Edits to a minibinder against a four helix bundle protein

The target is a four helix bundle protein.

Target sequence: MPTIKSFEELPVWKDARKFANKIYNLTNKFPKEENYGLTSQITRATVSIGSNIAEGFDRYSKKDFIKFLIIARGSISEIQNDLYIALDLKYIKQNDFQETYALAKELGKQINGFIKYLRLYDKNNSKDGKVNEEYCKYDF

Starting binder sequence: MSELEKLLKEVLEEIENISSKEIREEAKDFIYKIIKLYDDDDEFDEKLAQNIIWFLRKELYEAR

All structures and effects on binding described here are computed predictions, presumably reasonable but not measured.

Step 1. Y32R and F55W are applied to the starting design, and predicted affinity rises. In binder helix 3, Trp55 meets the same target residues as the phenylalanine it replaces: Phe57, Lys62, Phe65, Phe114, Leu118 and Tyr121. Its larger ring may fill this mostly hydrophobic pocket better. Position 32 in helix 2 has no lasting contact before or after, but the binder shifts on the target, so neither edit can take sole credit. This design becomes the reference, the best so far, on which further edits are made.

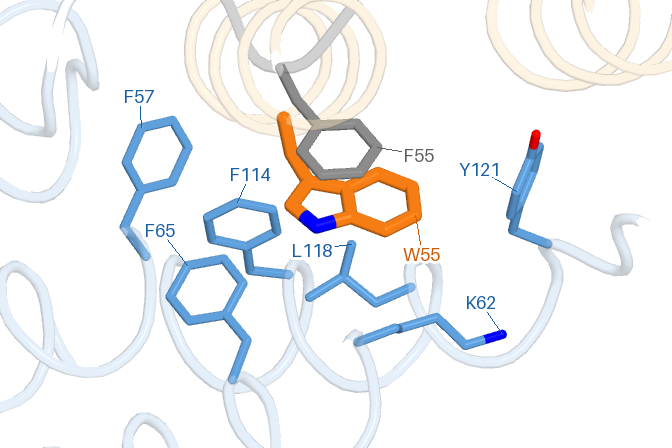
F55W among target Phe57, Lys62, Phe65, Phe114, Leu118 and Tyr121, with the old side chain gray, the new one orange and the target residues blue. Here and below, any dashes link polar atoms that lie close in one sampled model; the text follows the consensus of the predictions, so the two can differ.

Step 2. Y61F leaves predicted affinity about the same. Without its hydroxyl, this helix 3 residue no longer rests against target Ile4, while binder Glu22 gains a salt bridge to target Lys127. The lost contact may be worth little, or the new one may offset it. The reference is unchanged.

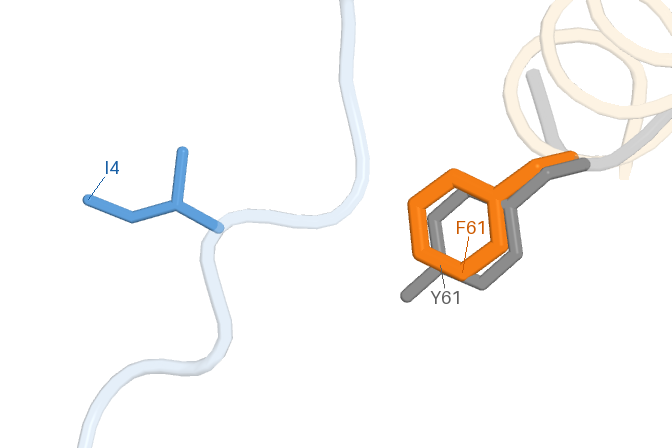
Y61F beside target Ile4.

Step 3. With D29H and K33I, the predicted effect is negative. Neither helix 2 position holds a steady contact in the reference, and afterwards only Ile33 grazes target Tyr117. Binder Ile34 gains packing on that tyrosine while Leu48 loses it. These contacts offer no clear explanation, and both edits are dropped.

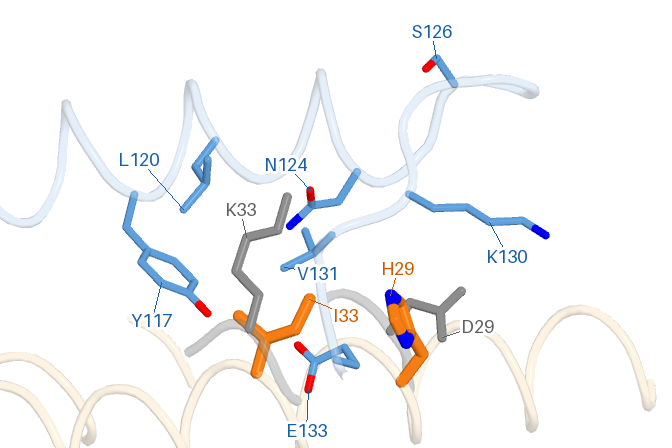
K33I and D29H with target residues including Tyr117, Leu120 and Asn124.

Step 4. L8I, L48A and I52A together raise predicted affinity. Position 8 in helix 1 makes no stable contact in either form. In helix 3, Ala48 keeps target Gly113 and Tyr117 but gives up Phe114, and Ala52 retains both Phe114 and Tyr117. Helix 2 becomes more involved, with binder Phe30 and Ile34 reaching target Tyr117 and binder Ile35 reaching target Phe140. Smaller side chains on helix 3 may let the binder settle closer, although the individual contributions are unresolved. All three edits enter the reference.

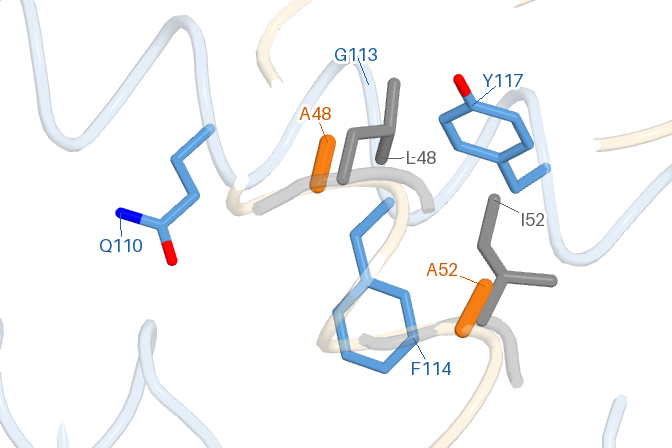
L48A and I52A facing target Gln110, Gly113, Phe114 and Tyr117.

Step 5. N51S has a strongly positive predicted effect. Like the asparagine, binder Ser51 in helix 3 hydrogen bonds to the backbone of target Val12 and lies against Val12 and Phe114. It gives up contact with target Pro11 and a hydrogen bond to Gln110. Elsewhere, binder Glu26, Lys36 and Asp45 gain contacts with target Tyr121, Tyr135 and Gln110, respectively, while some packing on target Lys116 and Tyr117 disappears. Serine plausibly keeps the backbone bond with a geometry that better suits the surrounding interface. The edit is carried forward.

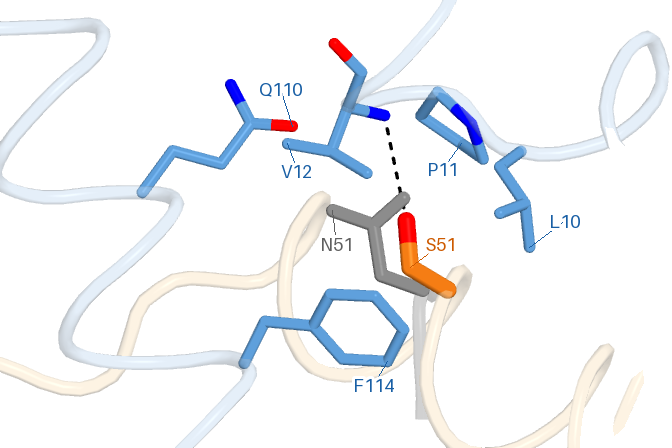
N51S near target Leu10, Pro11, Val12, Gln110 and Phe114.

Step 6. Predicted affinity holds roughly steady after D29K and S51D. Binder Asp51 keeps the bond to the target Val12 backbone and recovers the contacts that asparagine makes with target Pro11 and Gln110. Binder position 29 trades glancing contacts for a salt bridge to target Asp128. Aspartate is about as large as asparagine, so size alone may not explain step 5, though the salt bridge could be masking a cost. Neither edit is kept.

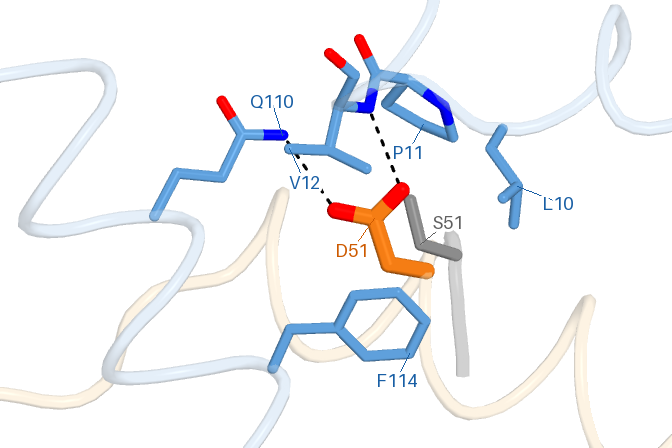
S51D near target Leu10, Pro11, Val12, Gln110 and Phe114.

Step 7. The predicted effect of I35W and Q50L is neutral. In binder helix 2, Trp35 stays on target Tyr138 but loses Phe140, and in helix 3, Leu50 lies against target Pro11 as the glutamine does. A larger ring and a more hydrophobic side chain bring no evident net benefit here, and the reference stands.

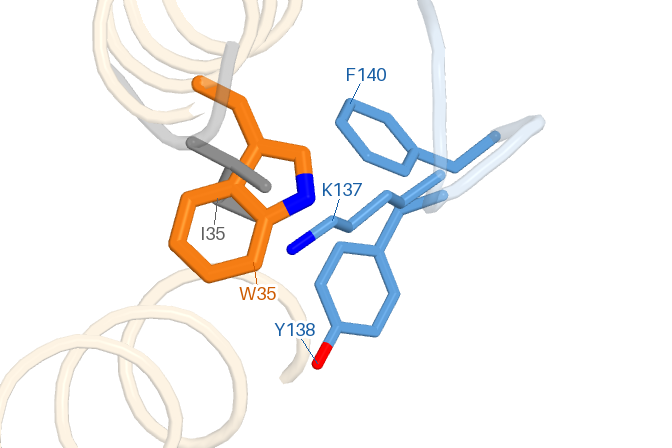
I35W with target Lys137, Tyr138 and Phe140.

Step 8. After D41V and S51F, predicted affinity falls sharply. Val41 in the binder loop cannot form the aspartate's salt bridge to target Lys116. Binder Phe51 touches target Pro11, Val12 and Phe114, but its ring has no polar group to bond with the Val12 backbone. Each edit removes a polar interaction, and either loss could contribute. Both edits are discarded.

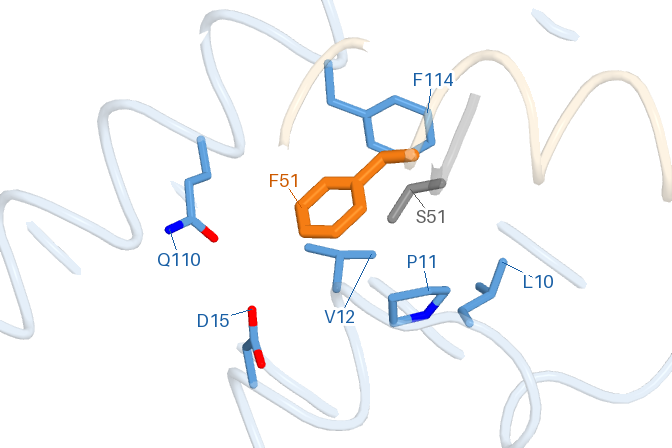
S51F with target residues including Pro11, Val12 and Phe114.

Step 9. D45S, K47N and A48S have a strongly negative predicted effect. Binder loop residue 45 loses its backbone hydrogen bond to target Tyr117 and now only brushes Glu106 and Gln110. In helix 3, Asn47 offers target Asp15 a hydrogen bond in place of a salt bridge. Binder Ser48 bonds to the backbone of target Gln110 but loses Phe114. Lost charge pairing and a hydroxyl in a largely nonpolar spot are both plausible causes. The reference is retained.

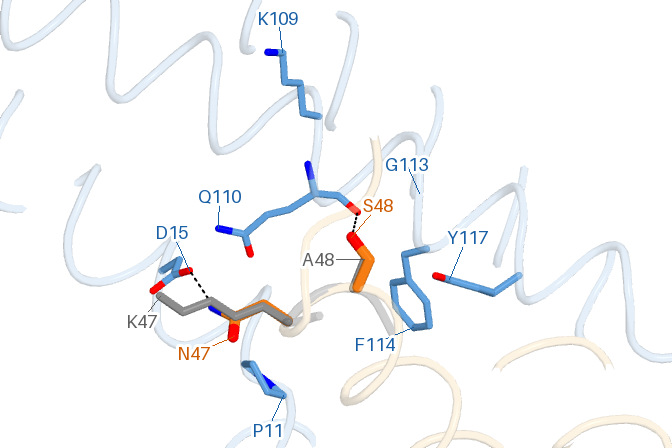
A48S and K47N with target residues including Asp15, Gln110, Gly113, Phe114 and Tyr117.

Step 10. K28M makes no appreciable difference to predicted affinity. Lys28 in binder helix 2 leans on target Phe140, whereas methionine finds no steady partner. Binder Ile31 and Arg32 also lose Phe140, which suggests that these contacts with the end of the target chain contribute little. The edit is not adopted.

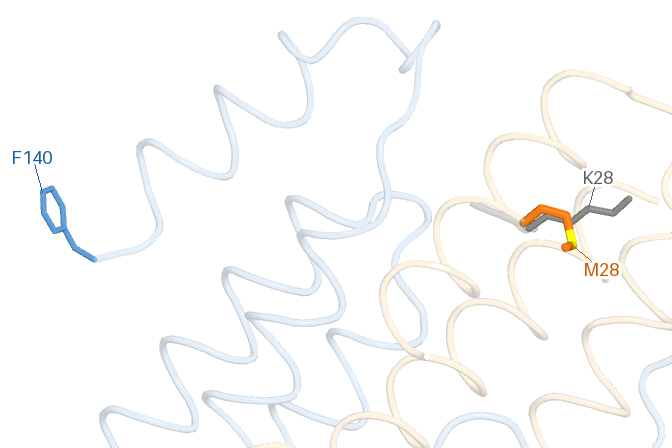
K28M beside target Phe140.

Step 11. L37V, E43D and K47E produce a large fall in predicted affinity. Binder Glu47 still lies against target Pro11 and Gln110 and adds a hydrogen bond to the latter, but it puts a negative charge beside target Asp15, where lysine forms a salt bridge. Binder Val37 adds target Lys116 and Leu120 to its Tyr117 contact, and binder Asp43 pairs with target Lys109. Repulsion at Asp15 may outweigh these gains, although K47E is not tested alone. None of the edits is kept.

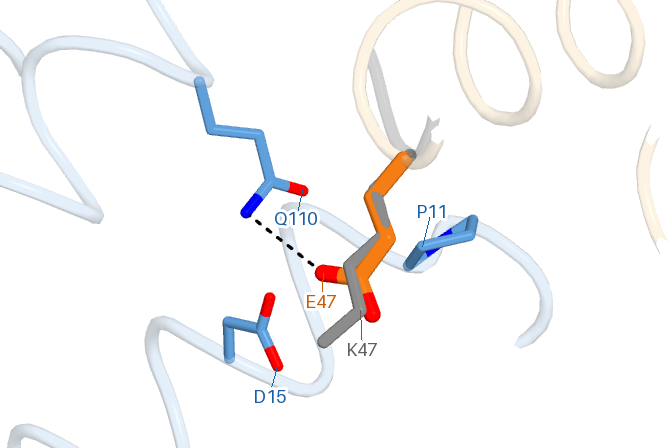
K47E with target Pro11, Asp15 and Gln110.

Step 12. For A48S and K58W, the predicted effect is strongly negative. Binder Ser48 again exchanges packing on target Phe114 for a bond to the Gln110 backbone. Farther along helix 3, Trp58 spreads over target Ile4, Lys5, Ser6 and Phe57 but lacks the lysine's hydrogen bond to the Phe57 backbone. Both designs with Ser48 fare poorly, which casts suspicion on serine there without isolating it. The reference stays.

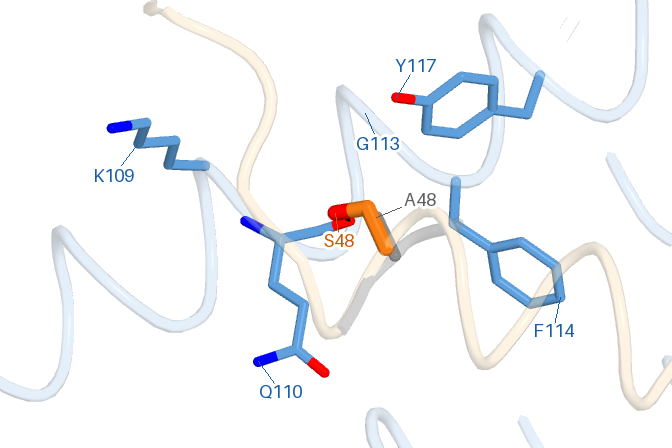
A48S with target Lys109, Gln110, Gly113, Phe114 and Tyr117.

Step 13. Predicted affinity falls with R32K and E43L. In the current reference, binder Arg32 lies along target Tyr135, Tyr138 and Phe140 and bonds to the Tyr138 backbone. Lysine leaves both tyrosines, touching target Cys136 and Phe140 and bonding to the Phe140 backbone. Binder loop position 43 loses only a faint contact with target Tyr117. Arginine's flat guanidinium group may suit this aromatic patch better, though an unpartnered leucine could also carry a cost. Both edits are dropped.

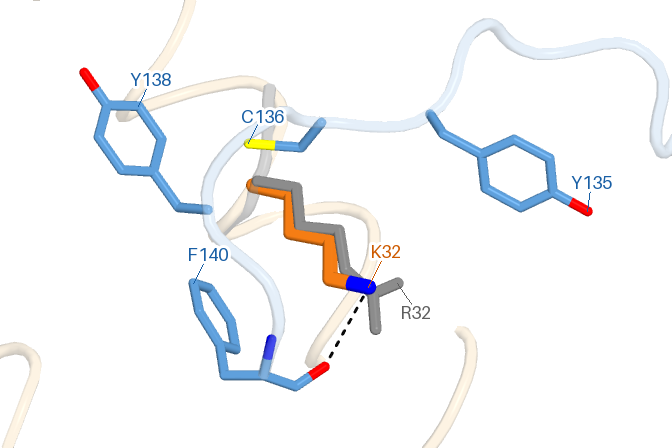
R32K with target Tyr135, Cys136, Tyr138 and Phe140.

Step 14. A48L, S51N and W55F restore three starting residues in helix 3, and predicted affinity falls steeply. Binder Leu48 keeps target Gly113 and Phe114 but loses Gln110 and Tyr117. Binder Asn51 retains the bond to the target Val12 backbone, while binder Phe55 and Glu26 both lose target Tyr121. The result agrees with steps 1, 4 and 5 but does not divide the loss among the reversions, which are not adopted.

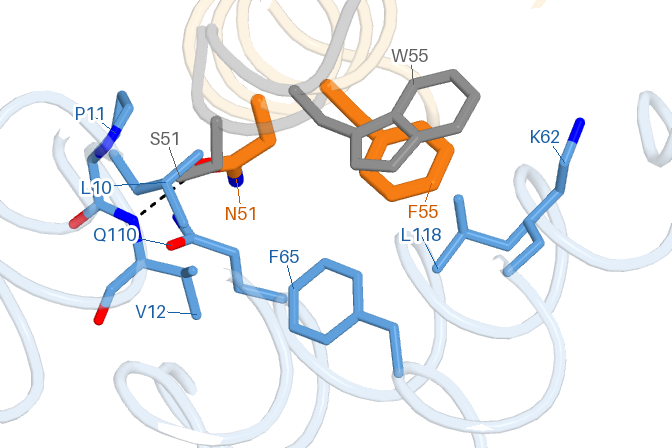
W55F and S51N with target residues including Pro11, Val12, Lys62, Phe65 and Leu118.

Step 15. I35L and L56I leave predicted affinity essentially level. Leu35 in binder helix 2 still contacts target Tyr138 and Phe140, and Ile56 in helix 3 still contacts target Tyr121. These sites appear to tolerate different branching when size and hydrophobicity are preserved. The reference does not change.

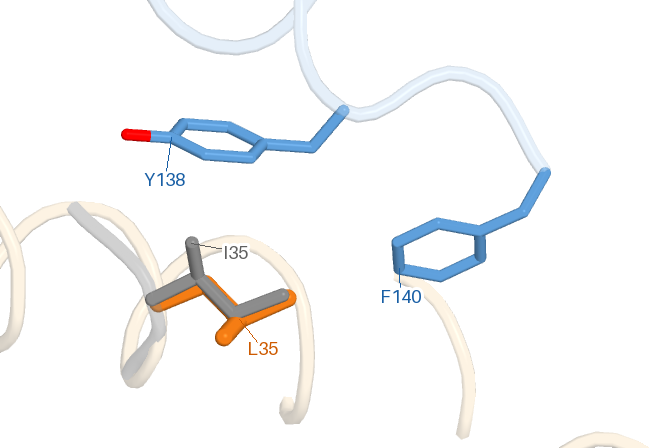
I35L with target Tyr138 and Phe140.

Step 16. The combination of A27V, K36V and W55F has a large negative predicted effect. In binder helix 2, Val27 loses a marginal contact with target Tyr121, and Val36 keeps target Tyr135 while exchanging Tyr138 for Cys136. Binder Phe55 retains all of the tryptophan's partners and adds target Phe114, so its own contacts reveal no defect. However, binder Phe30 comes off target Tyr117 and Leu120, and binder Glu26 stops packing against target Tyr121, suggesting a poorer fit of helix 2. The edits are discarded.

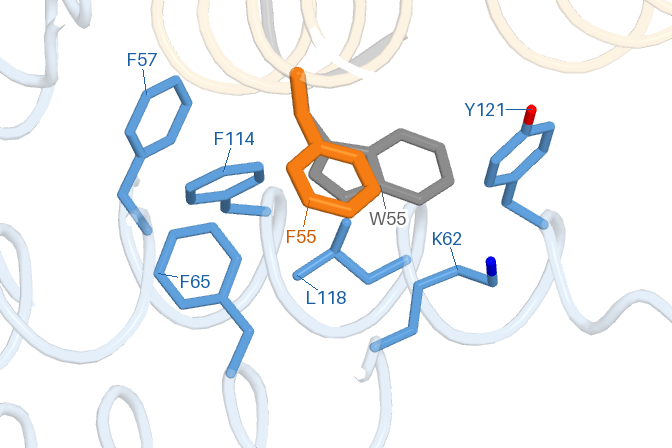
W55F among target Phe57, Lys62, Phe65, Phe114, Leu118 and Tyr121.

Step 17. With F30K, predicted affinity falls by a wide margin. Phe30 in binder helix 2 nestles against target Tyr117, Leu120 and Tyr121, whereas lysine keeps only Tyr121. The binder also shifts, and its Arg32 loses the bond to the target Tyr138 backbone. A flexible, charged chain is probably a poor substitute for a ring on this hydrophobic surface. The reference keeps Phe30.

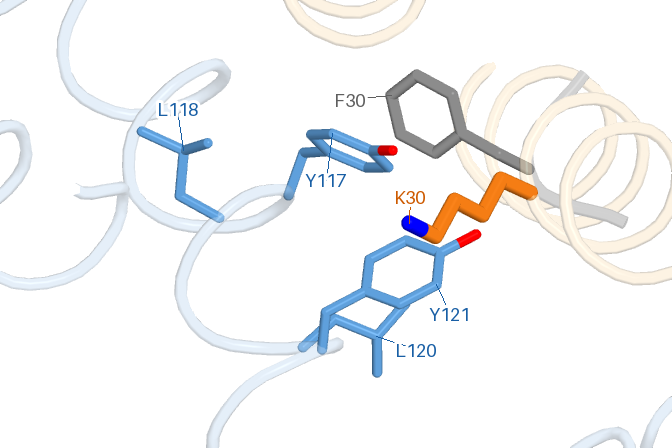
F30K with target Tyr117, Leu118, Leu120 and Tyr121.

Step 18. The predicted effect of W55Y is strongly negative. Binder Tyr55 keeps target Phe57, Lys62, Phe65 and Leu118 and gains Phe114, but it loses Tyr121. Binder Glu26 also loses its packing on target Tyr121, as it does in both steps containing W55F. This single edit shows that an aromatic ring is not sufficient in the model, and tryptophan's broader ring may both fill the pocket and support neighbouring contacts. The edit is not kept.

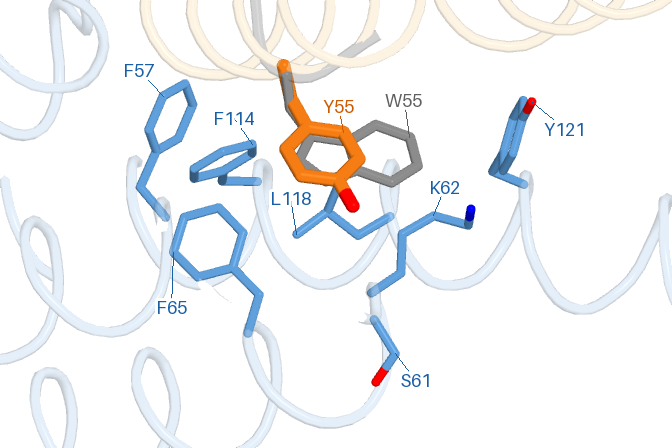
W55Y with target residues including Phe57, Lys62, Phe65, Phe114, Leu118 and Tyr121.

The best design overall is that of step 5, carrying L8I, Y32R, L48A, N51S, I52A and F55W. Its predicted affinity is far above that of the start, and its interface is modelled with confidence.

Final binder sequence: MSELEKLIKEVLEEIENISSKEIREEAKDFIRKIIKLYDDDDEFDEKAAQSAIWWLRKELYEAR

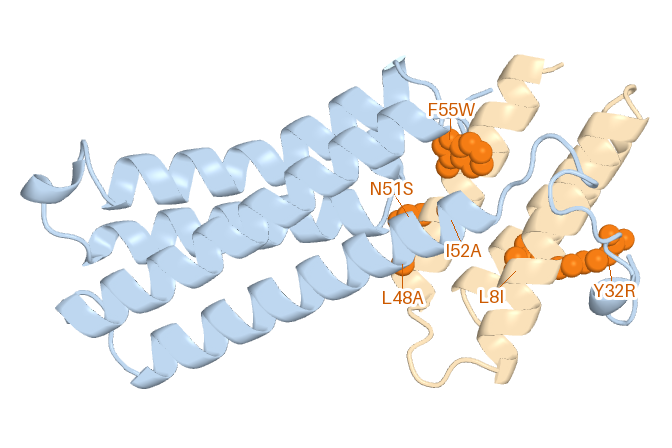
The final complex, with the target pale blue, the binder pale orange and the side chains that differ from the start shown as orange spheres.

Against this target, the predictions favor a binder whose helix 3 combines a large aromatic anchor with small side chains. Single edits give the firmest support to three binder residues: Trp55 in the pocket around target Phe57, Phe65 and Leu118, Ser51 bonded to the target Val12 backbone, and, on helix 2, Phe30 against target Tyr117, Leu120 and Tyr121. Combined edits suggest, less directly, alanine at binder positions 48 and 52, lysine at 47 opposite target Asp15, and arginine at 32 along target Tyr135 and Tyr138. They are also consistent with preserving the polar contacts of binder Asp41, Asp45 and Lys58.

The predictions disfavor a smaller ring at binder position 55 and lysine at 30, and probably also an acid at 47, serine or leucine at 48, and a bulky nonpolar residue at 51. Binder positions 28, 35, 50, 56 and 61 accept the replacements tried with little predicted change.